# Mutating a nanobody against UPF0102 protein Rhola_00005160

The starting design is a 118-residue nanobody that the modelling cannot place reliably on its target, the UPF0102 protein Rhola_00005160 from Actinomycetota. All structures and binding outcomes here are computed, and nothing has been measured.

Target: MAQNQIVGKYGEDLAEQYLRDRGYQIVDRNWRCASGEIDLVASHHGRYIFVEVKTRNGSGFGHPFEAITAQKVARMRRLVSQWCLANQKSGVDVRLDAIAVLISGGRVAVEHLKQVF

Starting nanobody: QVQLVETGGGLVQPGGSLKLSCAASGSTSSIVLVGWYRQAPGKQRELVATMMSTGRTNSEDSVKGRFTISRDNAKNTVYLQMNSLKPEDTAVYYCNAIARSPDYREYWGQGTQVTVSS

Here is the predicted structure of the unmutated complex.
């Protein structure tokens, strides 16, 4: 539990670095509202990118992201709308991504799934 | 191409302090994250504290307020200051780094033993 929280933060740090290395600018991190949390907000090529990060450390269990359901998509879109309202970003181009971080066997694998919500 | 060497372990009484050092050499400019892990006998290795290249730190709840991770960039060295040590802190402590080269890779030190016993 506490160990899972620190592993999650470590994975978010790796995801942030991954995006910075690829020319993304990090705009917000762990942004909260009454209905939930957005892990990362970035800008890239005139677009705002909203990212959910999942991390798996060493156990050999399956892929960090399970099926992305219609309900999960709807929840993420509501969070994005709230962020846009709070940050006065009406009418901006947005993209909703996922990043999976797998830490195993001396390797760190980062999988960036664009436009999956 | 990153080498990590831990020092500073030893035997200490409960309530005591130790400062661990992790000296990095090789392609140190490629390091993006550093951290300390520990492994007690018969247990899985667990993450204790981390530091991002931006300076952001995270610590596991059982060590918050007692352990502090810090860095001396001129020496390419990361530290773990451990205060108010408890017998439950007894473990081998490992330094860890994630570096770009050209994919992200994980590097480990050899470990240093910390024993907290009266």
């Amino acid at each position: 539990m506490a160990q899972n929280q620190i592993v999650g933060k470590y994975g978010e740090d790796l995801a942030e670095q991954y995006l910075r290395d690829r020319g993304y600018q990090i705009v917000d991190r762990n942004w909260r509202c009454a209905s939930g949390e957005i892990d990362l907000v970035a800008s890239h090529h005139g677009r705002y990118i909203f990212v959910e990060v999942k991390t798996r450390n060493g156990s050999g269990f399956g892929h960090p992201f399970e099926a992305i359901t219609a309900q999960k998509v709807a929840r993420m879109r509501r969070l994005v709308s709230q962020w846009c309202l709070a940050n006065q970003k009406s009418g901006v181009d947005v993209r909703l991504d996922a990043i999976a971080v797998l830490i195993s066997g001396g390797r760190v694998a980062v999988e960036h799934l664009k436009q999956v919500f | 191409q990153v080498q990590l060497v831990e020092t500073g372990g030893g035997l200490v009484q409960p309530g005591g302090s130790l400062k661990l050092s992790c000296a990095a050499s090789g392609s140190t400019s490629s390091i993006v994250l550093v951290g300390w892990y520990r492994q007690a006998p018969g247990k899985q290795r667990e993450l204790v504290a981390t530091m991002m290249s931006t300076g952001r730190t995270n610590s596991e709840d059982s060590v918050k307020g007692r352990f502090t991770i810090s860095r001396d960039n001129a020496k390419n060295t990361v530290y773990l200051q451990m205060n108010s040590l408890k017998p439950e802190d007894t473990a081998v402590y490992y330094c860890n780094a994630i570096a770009r080269s050209p994919d992200y890779r994980e590097y480990w030190g050899q470990g240093t033993q910390v024993t907290v016993s009266s």

Residues are numbered sequentially along each chain, without an antibody numbering scheme. Each variant is built on and compared with the incumbent, the best design so far. CDR1, CDR2 and CDR3 are the nanobody's binding loops.

## S53M

Q: With no settled pose, Ser53 in CDR2 has no assignable contacts. What does methionine do here?

A: It is predicted to improve binding greatly, and this variant becomes the incumbent. The nanobody now docks, yet Met53 holds no consistent contact with the target, so the contacts leave the gain unexplained.

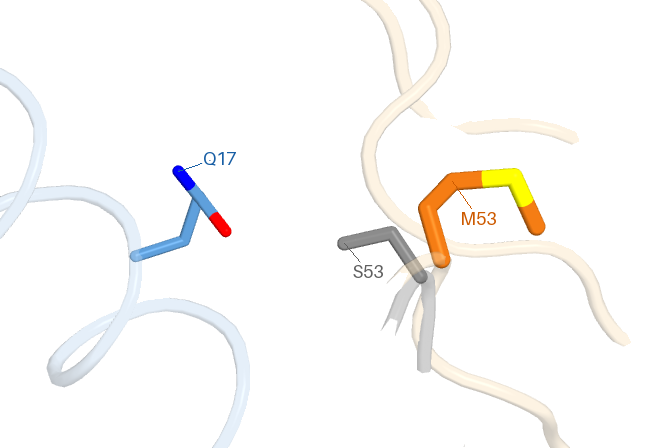
S53M near target Gln17, with the old side chain gray, the new one orange and target residues blue. The close-ups each come from a single predicted structure, whose polar contacts are dashed; some don't hold up in repeat predictions, and the text doesn't count them.

## M53A

Q: Met53 has no regular partner on the target. What if it becomes alanine?

A: Predicted affinity is far lower, and the pose becomes uncertain again. Serine and alanine both fare poorly, suggesting that a longer side chain helps, perhaps by shaping the loop.

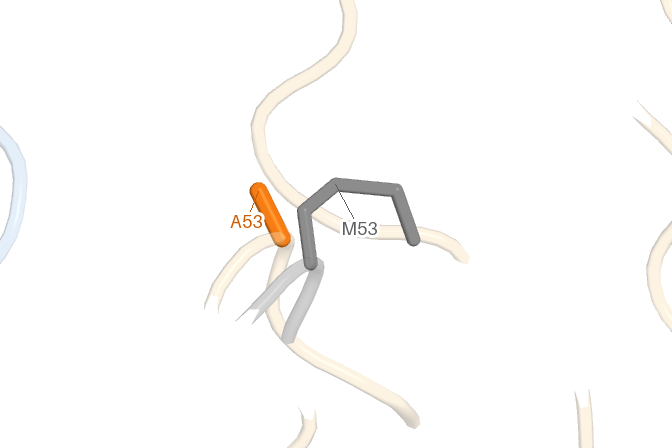
M53A, with no target residue close enough to draw.

## D103N

Q: Asp103 in CDR3 makes no lasting target contact. How does its neutral counterpart, asparagine, compare?

A: Predicted binding is about the same, and the incumbent stays. Asn103 also lacks a partner, so the charge probably matters little.

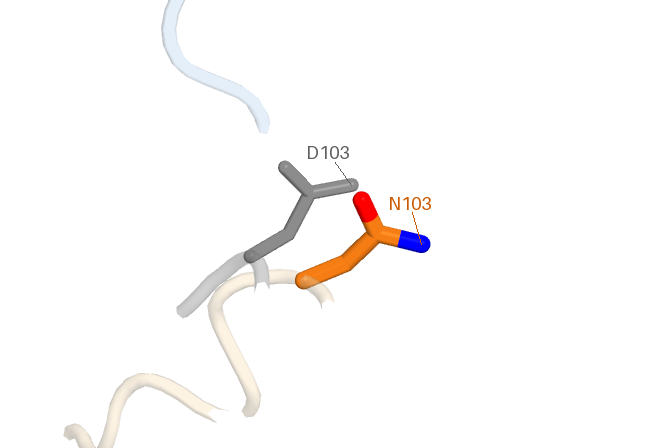
D103N, with no target residue within drawing range.

## V34T

Q: Val34 in CDR1 does not consistently touch the target. What follows from the similarly shaped threonine?

A: This is expected to be a much weaker binder, with no reliable docking. Target contacts do not explain it; the hydroxyl may disturb hydrophobic packing within the nanobody.

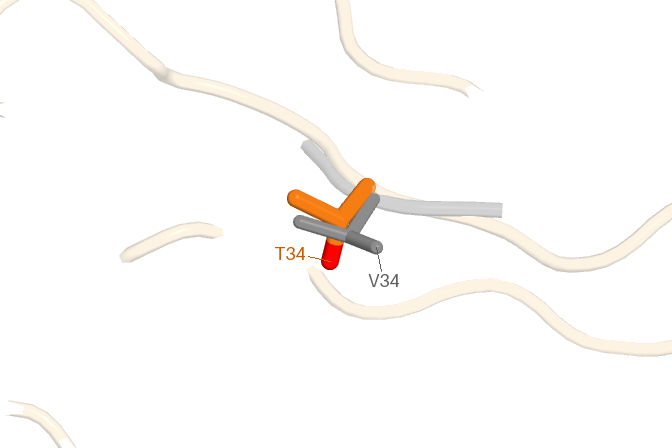
V34T, with no target residue nearby to show.

## Y104H

Q: Tyr104 in CDR3 rests against target Leu14, Tyr18, Val108 and Val110, and hydrogen-bonds to Asp21 and the Tyr18 backbone. How does histidine fare?

A: The mutation is predicted to impair binding severely, leaving the pose unresolved. A smaller, more polar ring probably covers this hydrophobic patch poorly.

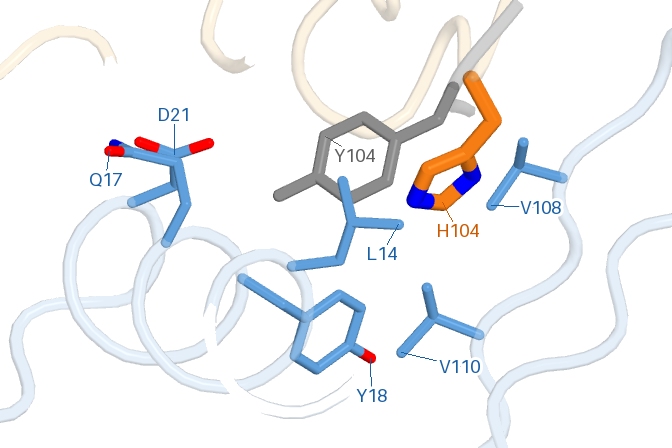
Y104H laid onto the earlier pose, with target Leu14, Gln17, Tyr18, Asp21, Val108 and Val110.

## V32N

Q: Val32 in CDR1 lies against target Gln17. What happens with asparagine?

A: The variant is a far poorer predicted binder and has no dependable placement. An amide could pair with glutamine in principle, but valine's compact, nonpolar shape seems to suit the site better.

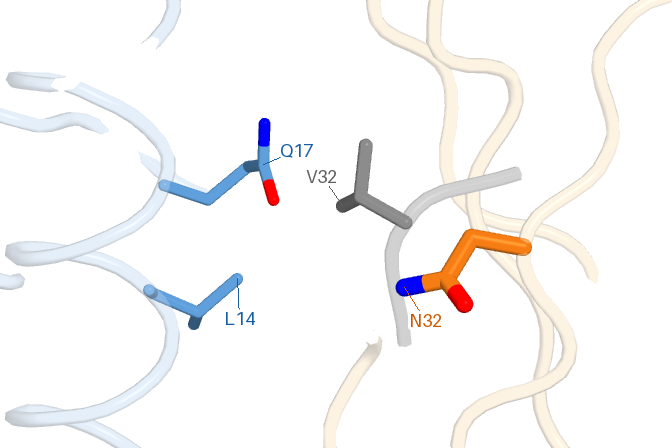
V32N overlaid on the earlier pose, beside target Leu14 and Gln17.

## N58Y

Q: Asn58 in CDR2 touches target Lys9 and hydrogen-bonds to Asp13. What is the effect of tyrosine?

A: It is expected to hurt badly, and the complex no longer settles. The bulky ring probably cannot reproduce the short amide's bond to Asp13.

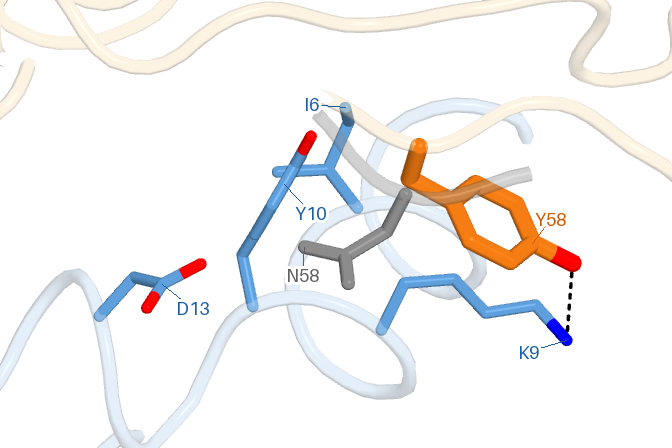
N58Y with target Ile6, Lys9, Tyr10 and Asp13.

## V32L

Q: Val32 still meets target Gln17. How does leucine perform in its place?

A: Predicted affinity is much lower, with no trustworthy pose. Being nonpolar is apparently not enough. Both leucine and asparagine lack valine's branch next to the backbone and reach farther, so shape may be decisive.

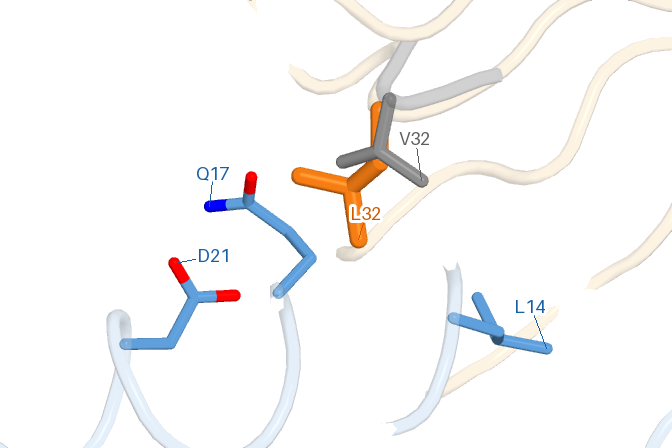
V32L near target Leu14, Gln17 and Asp21.

## N96R

Q: Asn96 in CDR3 hydrogen-bonds to target Tyr10. What does arginine bring?

A: It is predicted to impair binding sharply, and the docking becomes unclear. Arginine can donate hydrogen bonds, but is probably too long and too charged for the space beside Tyr10.

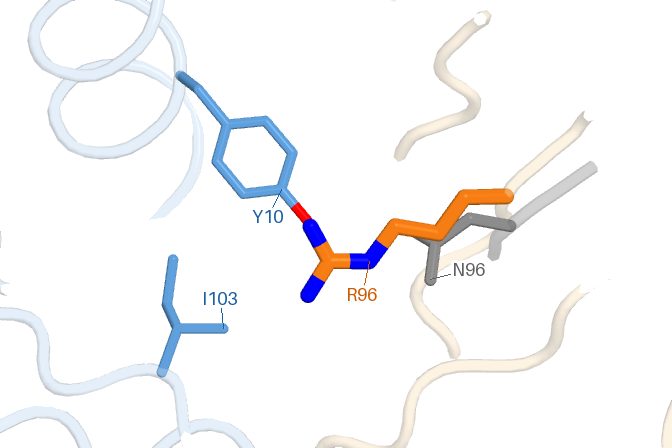
N96R with target Tyr10 and Ile103.

## M52S

Q: Met52 in CDR2 leans on target Asp13. What happens when it becomes serine?

A: The variant is expected to be a stronger binder and becomes the incumbent, carrying S53M and M52S. Ser52 still touches Asp13, and the neighbouring Met53 now rests on target Gln17. A small polar residue may suit the acidic surface and let the loop sit closer.

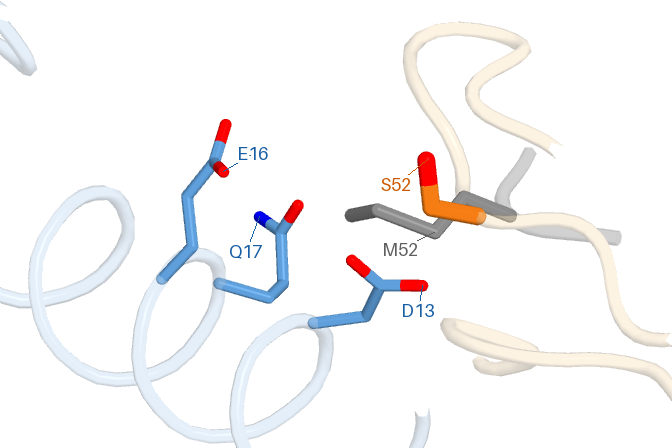
M52S beside target Asp13, Glu16 and Gln17.

## N58I

Q: Asn58 now contacts target Met1, Ile6 and Lys9 and retains its hydrogen bond to Asp13. How does isoleucine compare?

A: It makes a far poorer predicted binder. Ile58 touches Ile6 and Lys9 but loses Met1 and the bond to Asp13. In the nanobody framework, Leu47 parts from target Val7, and Asp61 loses its backbone hydrogen bond to Met1. Together with N58Y, this suggests that the amide anchors this edge of the interface.

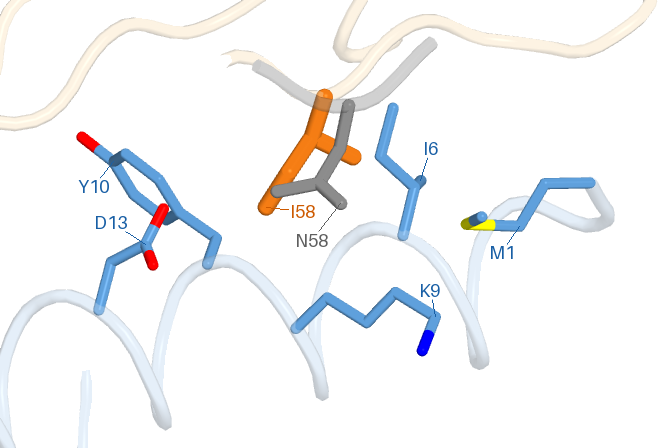
N58I with target Met1, Ile6, Lys9, Tyr10 and Asp13.

## Y104K

Q: In this incumbent, Tyr104 covers target Leu14, Tyr18, Val108 and Val110. What does lysine do there?

A: Predicted affinity is far lower, and no clear pose emerges. Like histidine, lysine lacks tyrosine's broad hydrophobic face, and its charge is probably costly to bury.

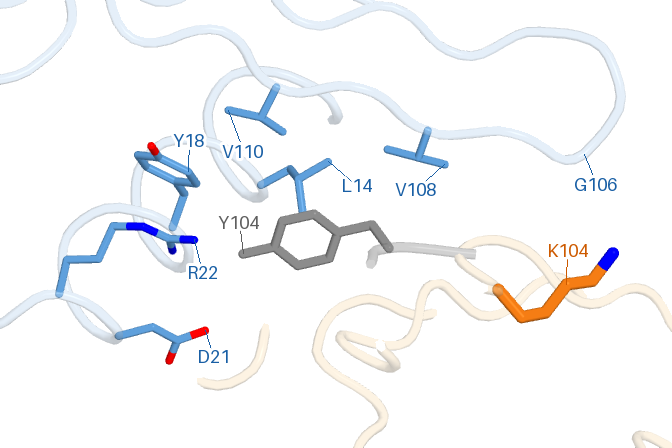
Y104K placed on the earlier pose, with target Leu14, Tyr18, Asp21, Arg22, Gly106, Val108 and Val110.

## G35L

Q: Gly35 in CDR1 only grazes target Tyr10. What comes of adding a leucine side chain?

A: It is expected to hurt greatly, and the nanobody loses its defined position. Glycine probably leaves room that Tyr10 needs.

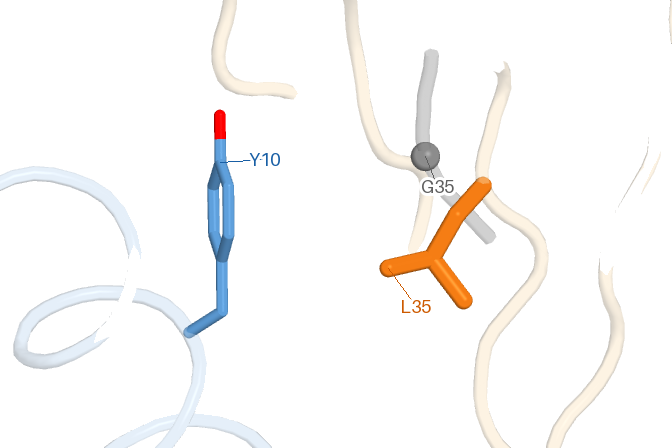
G35L next to target Tyr10.

## E106M

Q: Glu106 in CDR3 sits against target Gly106, and their backbones share a hydrogen bond. How does methionine fare?

A: This is expected to be a weaker binder. Met106 keeps both interactions and adds packing against target Ile103 and Val108, so the contacts do not explain the decline. More contact need not mean better predicted binding.

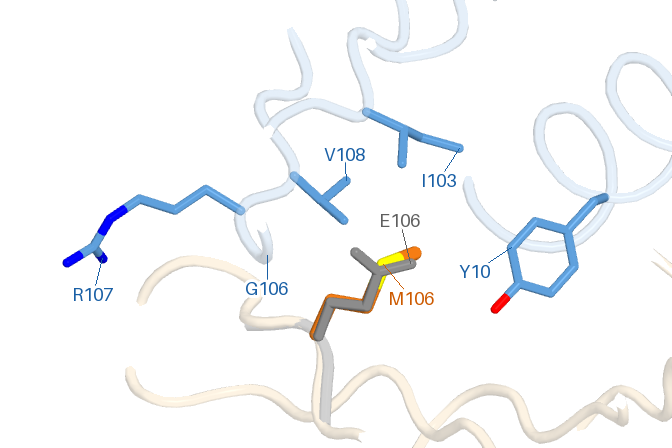
E106M with target Tyr10, Ile103, Gly106, Arg107 and Val108.

## R105F

Q: Arg105 in CDR3 brushes target Gly106 and Val108. What changes with phenylalanine?

A: Predicted binding is essentially unchanged, so the incumbent remains. Phe105 lies against target Arg107, while the nanobody's Arg100 loses its packing on Asp21. The gain and loss may cancel.

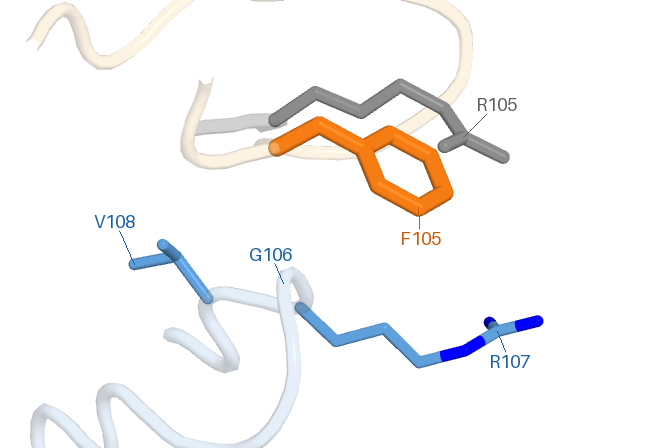
R105F near target Gly106, Arg107 and Val108.

## S59I

Q: Ser59 in CDR2 forms a backbone-to-backbone hydrogen bond with target Met1. What does isoleucine do?

A: Predicted affinity stays about level, and the mutation is not kept. Ile59 loses that bond and just reaches target Ile6. The nanobody's Glu106 gains contact with Ile103, while Arg100 loses its packing on Asp21. The bond from position 59 appears dispensable.

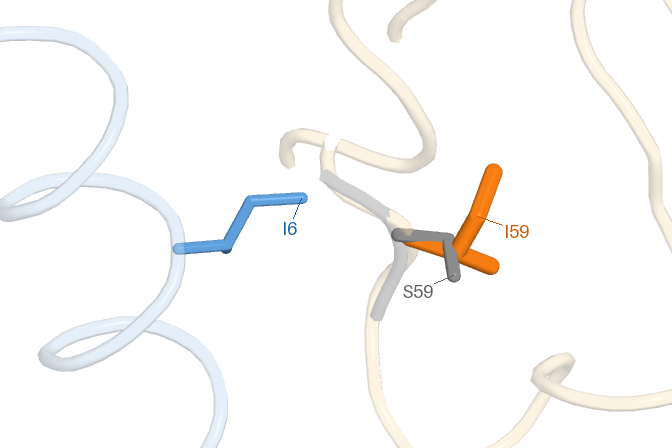
S59I beside target Ile6.

## The final design and what the target favors

The best design carries S53M and M52S. It is a far better predicted binder than the start, although its modelled interface is only moderately certain.

Final nanobody: QVQLVETGGGLVQPGGSLKLSCAASGSTSSIVLVGWYRQAPGKQRELVATMSMTGRTNSEDSVKGRFTISRDNAKNTVYLQMNSLKPEDTAVYYCNAIARSPDYREYWGQGTQVTVSS

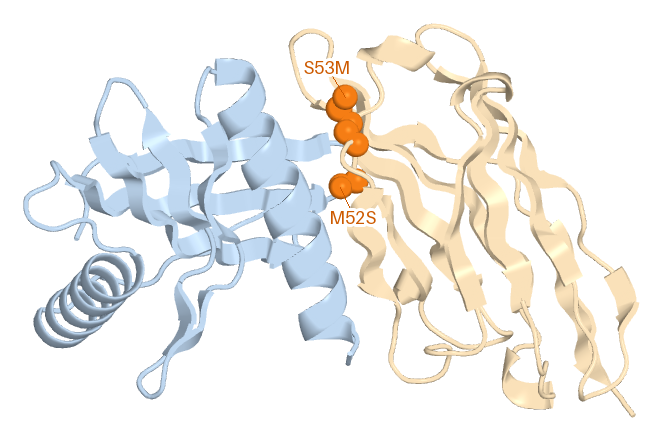
The whole final complex, with the target pale blue, the nanobody pale orange and side chains that differ from the start as orange spheres.

The predictions favor a nanobody that covers the target's N-terminal helical face and the adjacent strand. The hydrophobic patch of Leu14, Tyr18, Val108 and Val110 suits a large aromatic residue, Tyr104. Target Tyr10 takes a hydrogen bond from the short Asn96 and appears to need the space left by Gly35. Nanobody Leu33, Leu47, Thr50 and Ile98 also surround it, though their importance is untested.

Target Asp13 favors small polar partners, Asn58 and Ser52, while Gln17 is met by the compact Val32 and the long Met53. Salt bridges from nanobody Arg56 to Asp13 and Glu16, and from Arg100 to Asp21, are modelled but also untested.

The predictions favor keeping Val34 and Glu106, and tolerate the mutations tried at nanobody positions 59, 103 and 105. They argue against bulk at 35 or 96, a short side chain at 53, a longer one at 32, loss of the amide at 58, and a smaller polar ring or a positive charge at 104.